Biochemist: The target is a PadR N-terminal domain-containing transcription regulator from Micrococcaceae.

Target sequence: MDIWQWREEFARAALRYAVLAALSFRDAHGYQLLTYLKEKGFGNIKGGTLYPVLARMEDEGLLRHSWDTSNTGPARKILMLTDEGRSQVEIAERAWKDISLSLKMLTSTAA

Starting binder: DEFDPAKLSDEQIRRLLEQIVASGDERDDLLAYDLIREFARRHGKPVRQSAIFRRIFDEGLSSEEALAALNAFLDG

Here is the predicted structure of the unmutated complex.
Amino acid sequence: MDIWQWREEFARAALRYAVLAALSFRDAHGYQLLTYLKEKGFGNIKGGTLYPVLARMEDEGLLRHSWDTSNTGPARKILMLTDEGRSQVEIAERAWKDISLSLKMLTSTAA
Amino acid sequence: DEFDPAKLSDEQIRRLLEQIVASGDERDDLLAYDLIREFARRHGKPVRQSAIFRRIFDEGLSSEEALAALNAFLDG
């Protein structure tokens, strides 16, 4: 397994946290969110991977949406955090930091 | 906001999916996913238990695959 394969595994594990973090800065269309995550180093993430995750997060009450009908084509979903989703940003950040520290402790001699 | 996938008929869902596939605009892929998700919700177990629909919901298949699955259900 090469570094790209490892990055893919870690990116998938972090995807829900990445969504929370991205939407904590601003509301976004699904395609804007996908583009943004790719630009921030989430690599080959695809709509086929992202969109089911968004639907599950909405079902869990972390996200909500409105419909943007301002264009001449089909309506487009705008995603945003709920109050619960916003409260989970800090919790997810803490959990990610804790797991990172745990991994570091496995490979180092304690100082 | 008057737009709501739950208010669309099966034929309106088909028409929107056809429009999305024809345009090929990836910006509409999330709408395609939501349309097929609503289709499965209203038709229950026959759709939700189909192998192709399960892959759509678990793996997020393309708008083309979603349209093909919907057409097979409505026209079969």
């Amino acid at each position: 397994m090469d570094i790209w394969q490892w990055r893919e595994e870690f990116a998938r594990a972090a995807l829900r946290y990445a969504v929370l973090a991205a939407l904590s800065f601003r509301d976004a269309h699904g395609y804007q969110l996908l583009t943004y995550l790719k630009e921030k180093g989430f690599g080959n993430i695809k709509g086929g991977t992202l969109y089911p995750v968004l639907a599950r997060m909405e079902d869990e009450g972390l996200l909500r949406h409105s419909w943007d009908t301002s264009n001449t084509g089909p309506a487009r979903k705008i995603l945003m955090l709920t109050d619960e989703g916003r409260s989970q940003v800090e919790i997810a950040e803490r959990a990610w930091k804790d797991i990172s520290l745990s991994l570091k402790m496995l490979t180092s001699t304690a100082a | 906001d008057e737009f709501d996938p739950a208010k669309l008929s099966d034929e309106q869902i088909r028409r929107l999916l056809e429009q999305i596939v024809a345009s090929g605009d990836e910006r509409d892929d999330l709408l395609a996913y939501d349309l097929i998700r609503e289709f499965a919700r209203r038709h229950g177990k026959p759709v939700r238990q189909s192998a192709i629909f399960r892959r759509i919901f678990d793996e997020g298949l393309s708008s083309e695959e979603a349209l093909a699955a919907l057409n097979a259900f409505l026209d079969g």

Structural biologist: All structures and binding outcomes here are computer predictions, not experimental measurements.

Biochemist: What does Phe3Val do in the binder's N-terminal loop?

Structural biologist: Predicted affinity is lower. Valine still meets the target's Trp67 and Ala75, but binder Gln19 and Leu31 lose target Pro74, and binder Asp34 loses Trp67. The broad phenylalanine ring probably seats the binder better. The starting design remains the template.

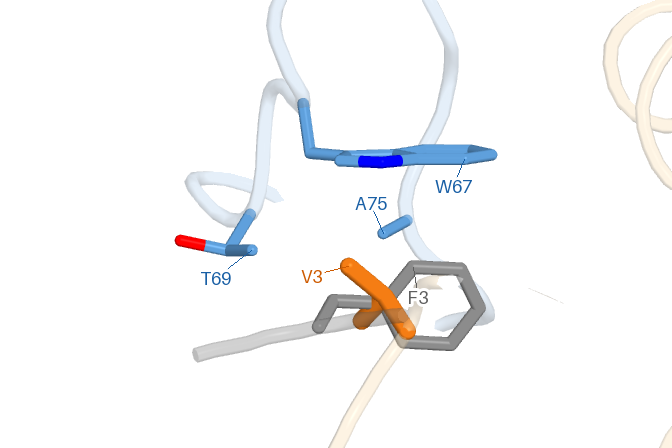
Phe3Val beside Trp67, Thr69 and Ala75, with the old side chain gray, the new one orange and target residues blue. Here and below, any dashes link polar atoms that lie close in one sampled model; some don't hold up in repeat predictions, and the text doesn't count them.

Biochemist: And Arg27Ser, in helix 2?

Structural biologist: That comes out ahead in the prediction and becomes the template. Arginine lies against the target's Tyr31 and Arg76, putting like charges close together; serine only grazes them. Binder Glu26 now touches and hydrogen-bonds to Tyr31, and binder Asp34 nestles against target Lys77, although Gln19 loses target Pro74. The benefit may depend on these surrounding adjustments as much as on charge.

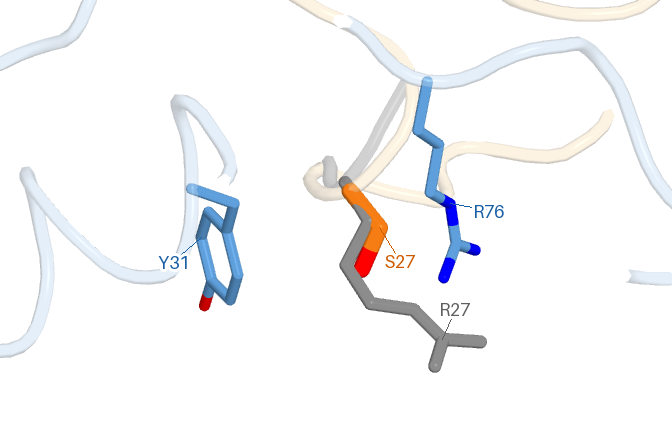
Arg27Ser with the target's Tyr31 and Arg76.

Biochemist: How about Pro5Leu, in the N-terminal loop?

Structural biologist: A large predicted loss. Leucine keeps proline's contact with target Trp67, and binder Ser27 engages target Tyr31 and Arg76. In helix 3, however, Ser50 loses target Pro52, and Phe53 loses target Gly47 and Gly48. Proline's rigidity may help position the whole binder.

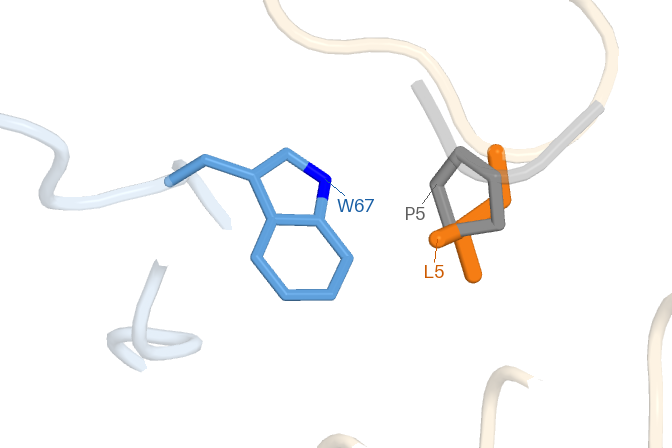
Pro5Leu next to the target's Trp67.

Biochemist: What if Leu16Phe in helix 1 accompanies Ser50Asn in helix 3?

Structural biologist: The modelled interaction gets much weaker. In the template, Leu16 just brushes target Pro74 and Ser50 rests on target Pro52. The variant cannot be placed reliably on the target. Both side chains grow, so crowding is possible, but neither replacement can be singled out.

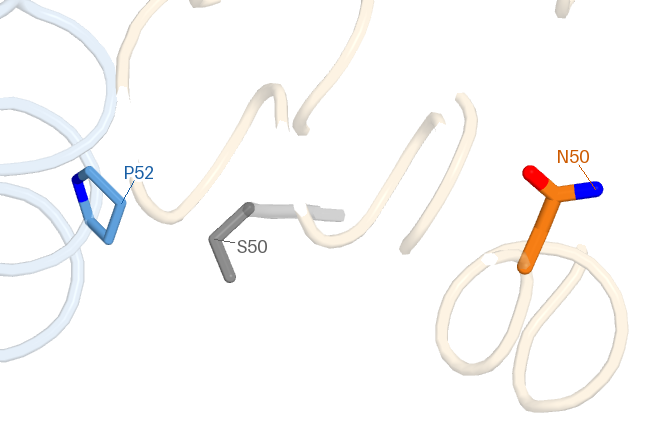
Ser50Asn near target Pro52, with the variant laid onto the earlier design's pose.

Biochemist: What happens with Phe3Pro?

Structural biologist: The predicted effect is negative. Proline still touches the target's Trp67 and Ala75, while binder Asp34 loses its packing against target Lys77. Like valine, it seems a poor substitute for a flat aromatic face beside tryptophan.

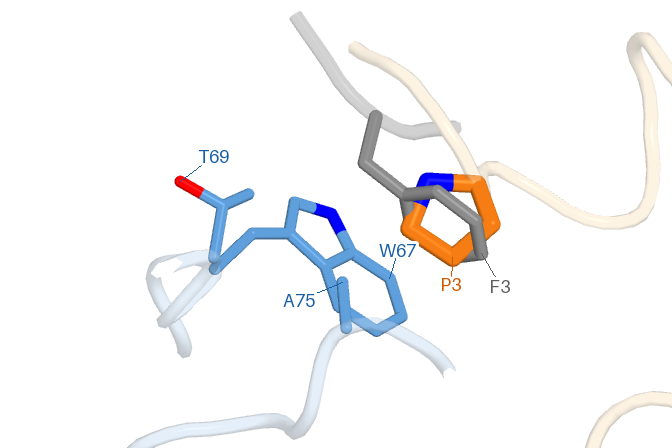
Phe3Pro with the target's Trp67, Thr69 and Ala75.

Biochemist: And Phe53Pro with Arg54Tyr, both in helix 3?

Structural biologist: The pair falls far behind in the prediction. Phe53 covers the target's Gly47, Gly48 and Tyr51, whereas proline makes no lasting contact. Tyr54 takes over that patch, where arginine reaches only Gly48. Binder Ser27 gains contacts, but Glu26 loses its hydrogen bond to target Tyr31, and Ser50 leaves target Pro52. Proline may distort the helix, though the two effects cannot be separated.

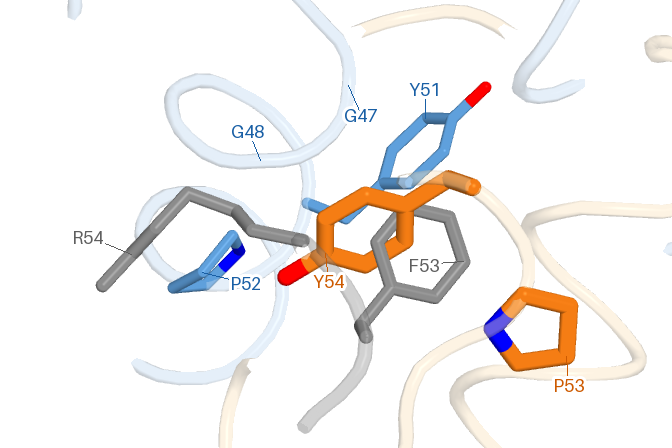
Arg54Tyr and Phe53Pro by target Gly47, Gly48, Tyr51 and Pro52, with the old binder laid onto the new pose.

Biochemist: How does Tyr33Met fare in helix 2?

Structural biologist: Predicted affinity is much lower. Tyrosine lies against both Tyr51 and Pro52 of the target, and methionine keeps only Tyr51. Aromatic rings stack well on proline, which a narrow, flexible chain probably cannot reproduce.

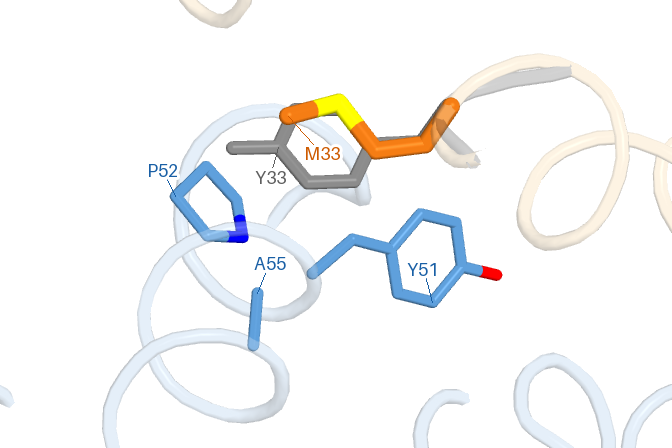
Tyr33Met with the target's Tyr51, Pro52 and Ala55.

Biochemist: What about Arg37Tyr, a turn further along?

Structural biologist: That brings a large predicted loss. Arginine forms a salt bridge with the target's Asp59; with tyrosine, no dependable binding arrangement emerges. A stiff, bulky ring may not fit here, though that is only an inference.

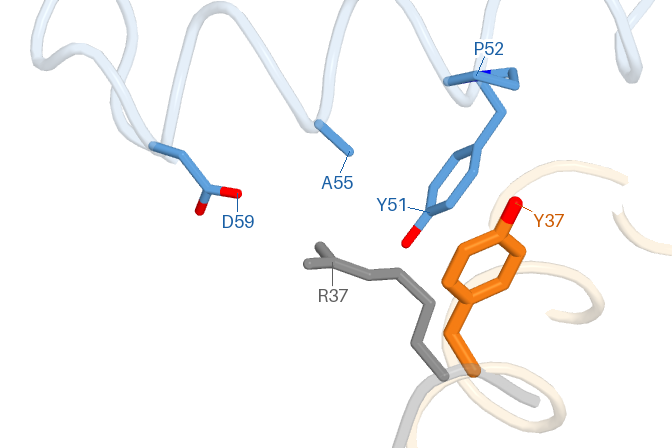
Arg37Tyr near the target's Tyr51, Pro52, Ala55 and Asp59.

Biochemist: And Arg54Thr alone, in helix 3?

Structural biologist: Predicted affinity is essentially unchanged. Arginine leans on the target's Gly48, which threonine hardly reaches, so that contact appears to contribute little. The template keeps Arg54.

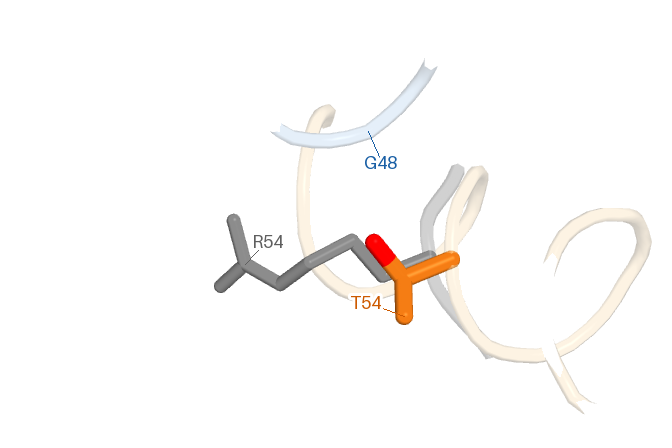
Arg54Thr beside the target's Gly48.

Biochemist: What comes of pairing Phe3Trp in the loop with Leu30Met in helix 2?

Structural biologist: A much weaker modelled interaction. In the template, Phe3 meets target Trp67 and Ala75, and Leu30 sits among target Gly30, Tyr51 and Lys77. The variant's position is too uncertain to read contacts from. Both replacements stay hydrophobic, so shape may be the problem, at either site or both.

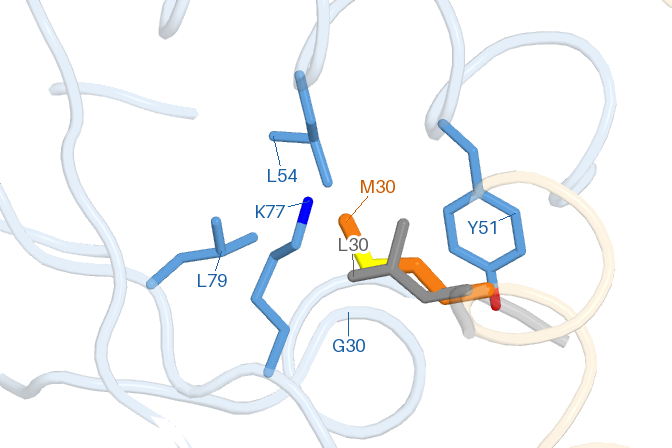
Leu30Met among the target's Gly30, Tyr51, Leu54, Lys77 and Leu79.

Biochemist: And Leu16Val in helix 1 with Asp34Asn in helix 2?

Structural biologist: The predicted effect is strongly negative, with no trustworthy model of the complex. Leu16 only skims target Pro74, but Asp34 contacts target Trp67 and forms a salt bridge with Lys77. Neutral asparagine cannot supply that charge. Still, valine could also disturb the binder's own packing, so the cause stays open.

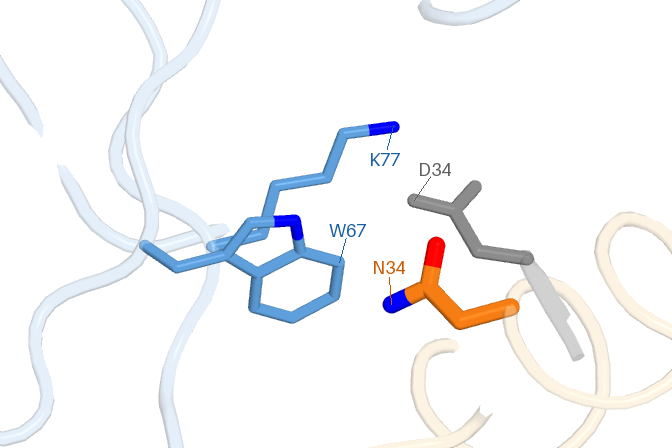
Asp34Asn with the target's Trp67 and Lys77.

Biochemist: Suppose Asp34Glu comes with Phe53Asp?

Structural biologist: That variant comes out far behind in the prediction and has no well-defined placement. Glutamate retains the charge that pairs with target Lys77 but lengthens the side chain. Aspartate puts a charge where Phe53's ring covers target Gly47, Gly48 and Tyr51. Either could be costly.

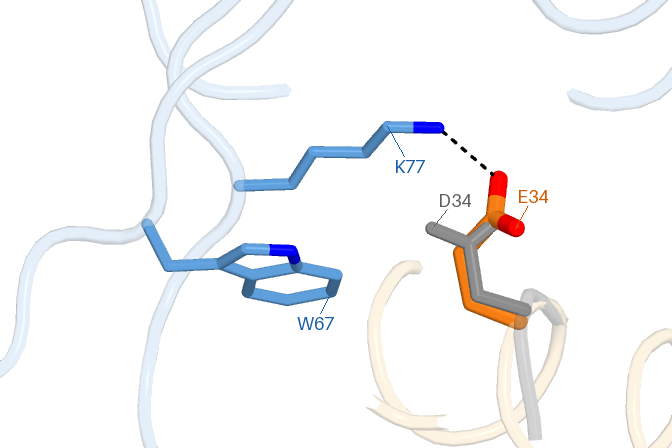
Asp34Glu beside the target's Trp67 and Lys77.

Biochemist: What does Arg37Asn do?

Structural biologist: It comes out about level in the prediction, so the template stays. The salt bridge to target Asp59 disappears, and asparagine finds no consistent partner. Binder Asp34 and Ser50 also lose packing against target Lys77 and Pro52, respectively. The bridge thus seems dispensable, which points to bulk or shape as tyrosine's problem here.

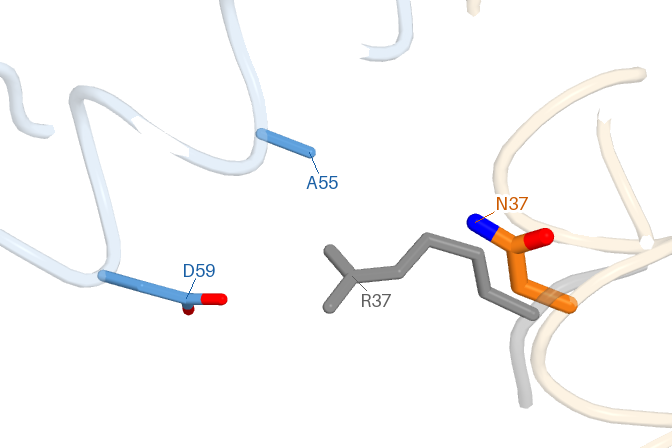
Arg37Asn near the target's Ala55 and Asp59.

Biochemist: How about Phe3Met?

Structural biologist: The modelled interaction gets weaker. Methionine reaches the target's Trp67 and Ala75, but binder Pro5 slips off Trp67, and Asp34 loses packing against target Lys77. Together with valine and proline, this suggests that hydrophobicity alone cannot replace phenylalanine's ring.

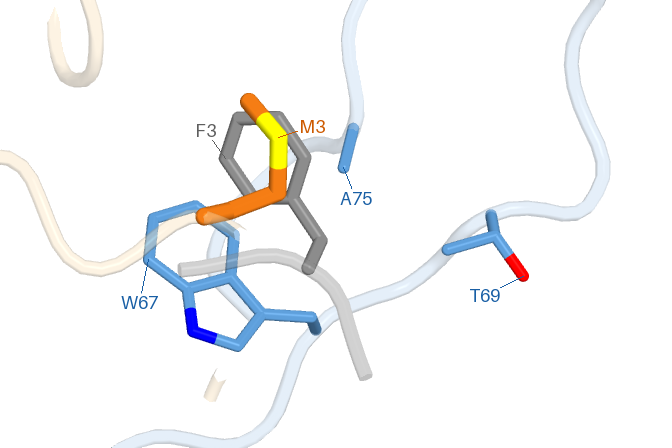
Phe3Met with the target's Trp67, Thr69 and Ala75.

Biochemist: And Leu30Trp, in helix 2?

Structural biologist: Predicted affinity drops sharply, and the binder's placement becomes unreliable. Leucine fits between the target's Gly30, Tyr51 and Lys77, a space that is probably too tight for tryptophan's double ring.

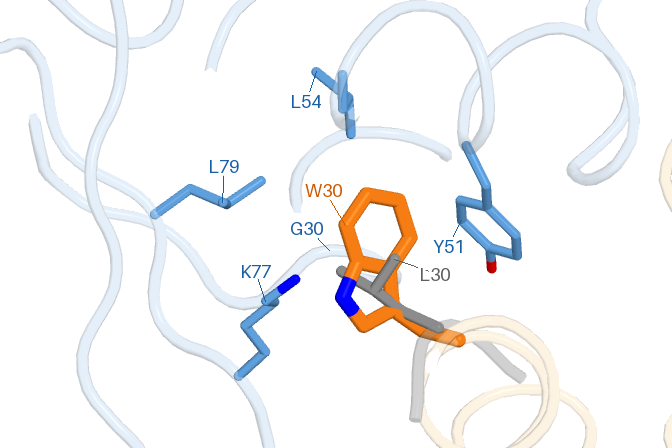
Leu30Trp among the target's Gly30, Tyr51, Leu54, Lys77 and Leu79.

Biochemist: What about Leu30Tyr?

Structural biologist: Also a large predicted loss. Tyrosine keeps leucine's partners and reaches the target's Leu54 and Leu79 too. Binder Ser27 engages target Tyr31 and Arg76, while Ser50 loses target Pro52. The added contacts do not explain the result; the ring may be forcing its way in, or burying its hydroxyl among nonpolar groups.

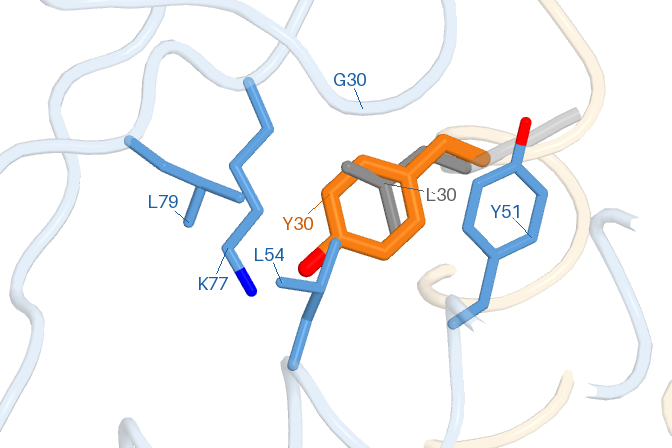
Leu30Tyr with the target's Gly30, Tyr51, Leu54, Lys77 and Leu79.

Biochemist: How does Ser50Asp fare in helix 3?

Structural biologist: Predicted affinity is higher, and this variant becomes the template. Aspartate rests on target Pro52 as serine does. Binder Ser27 gains contact with target Tyr31, yet binder Asp25 and Asp28 lose their salt bridges to target Arg76. The contacts offer no clear explanation. Aspartate often stabilizes the start of a helix, which might help here.

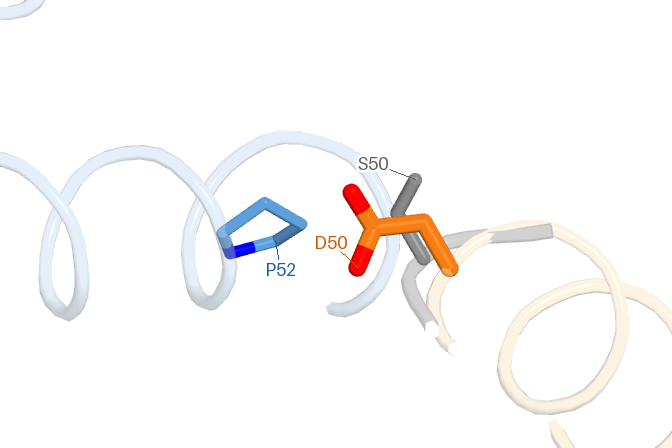
Ser50Asp next to the target's Pro52.

Biochemist: And Phe53Val, in the same helix?

Structural biologist: It comes out behind in the prediction. Valine only grazes the target's Gly48 and Pro52, giving up phenylalanine's coverage of Gly47, Gly48 and Tyr51. The salt bridges to target Arg76 return, but binder Arg37, Asp50 and Arg54 lose packing contacts. Glycines leave the backbone exposed, and a broad ring probably covers that surface better than a short, branched chain.

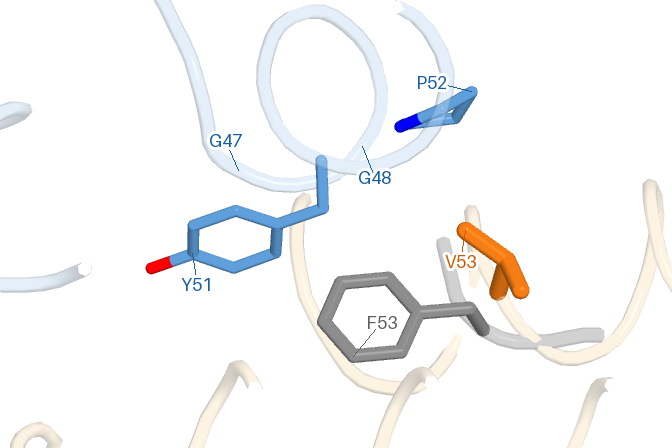
Phe53Val with the target's Gly47, Gly48, Tyr51 and Pro52.

Biochemist: What about Asp1Ser at the N-terminus with Ser27Arg in helix 2?

Structural biologist: A predicted gain, making this the template. Neither residue at position 1 holds a contact with the target. Ser27 touches target Tyr31 and hydrogen-bonds to Arg76; the restored arginine lies against both, despite the like charge. Binder Asp25 and Asp28 regain their salt bridges to Arg76, perhaps offsetting the repulsion, while Glu26 loses its hydrogen bond to Tyr31 and Asp34 its packing against target Lys77. Neither replacement can take sole credit, and the earlier gain with serine suggests that position 27 depends on context.

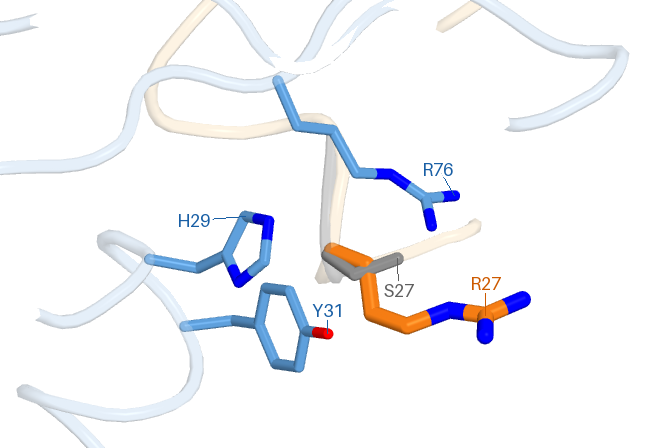
Ser27Arg near the target's His29, Tyr31 and Arg76.

Biochemist: Which design is best overall?

Structural biologist: That one. It carries Asp1Ser and Ser50Asp, with position 27 back to arginine. It comes out far ahead of the starting design in the prediction, and its interface is modelled with confidence.

Its sequence: SEFDPAKLSDEQIRRLLEQIVASGDERDDLLAYDLIREFARRHGKPVRQDAIFRRIFDEGLSSEEALAALNAFLDG

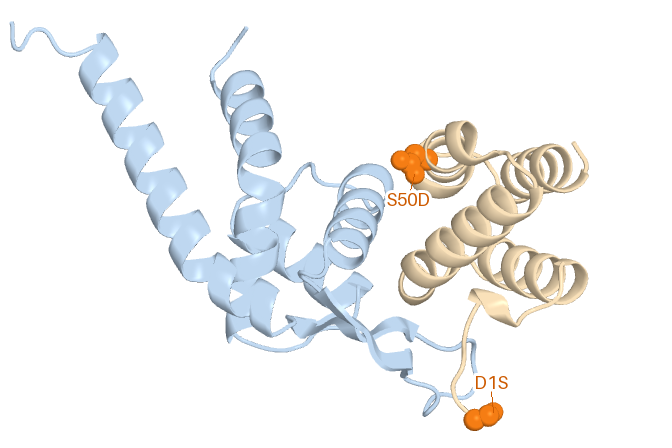
The final complex, with the target pale blue, the binder pale orange and side chains that differ from the start as orange spheres.

Biochemist: So what does this target want from a binder?

Structural biologist: The predictions favor closely fitting nonpolar side chains. In the binder's loop, they prefer Phe3 and Pro5 against target Trp67. In helix 2, they prefer compact Leu30 between target Tyr51 and Lys77, and aromatic Tyr33 over target Tyr51 and Pro52. In helix 3, they favor Phe53 across target Gly47 and Gly48, and aspartate at position 50.

Binder Asp34 pairs with target Lys77, and binder Asp25 and Asp28 with target Arg76, although no variant isolates their value. Positions 37 and 54 tolerate the smaller polar residues asparagine and threonine, respectively, and position 27 can take serine or arginine depending on its surroundings.

The predictions argue against giving up the aromatic rings at binder positions 3, 33 and 53, swapping Pro5 for leucine, or introducing bulky rings at 30 and 37. Fit appears to matter more than simply touching more of the target.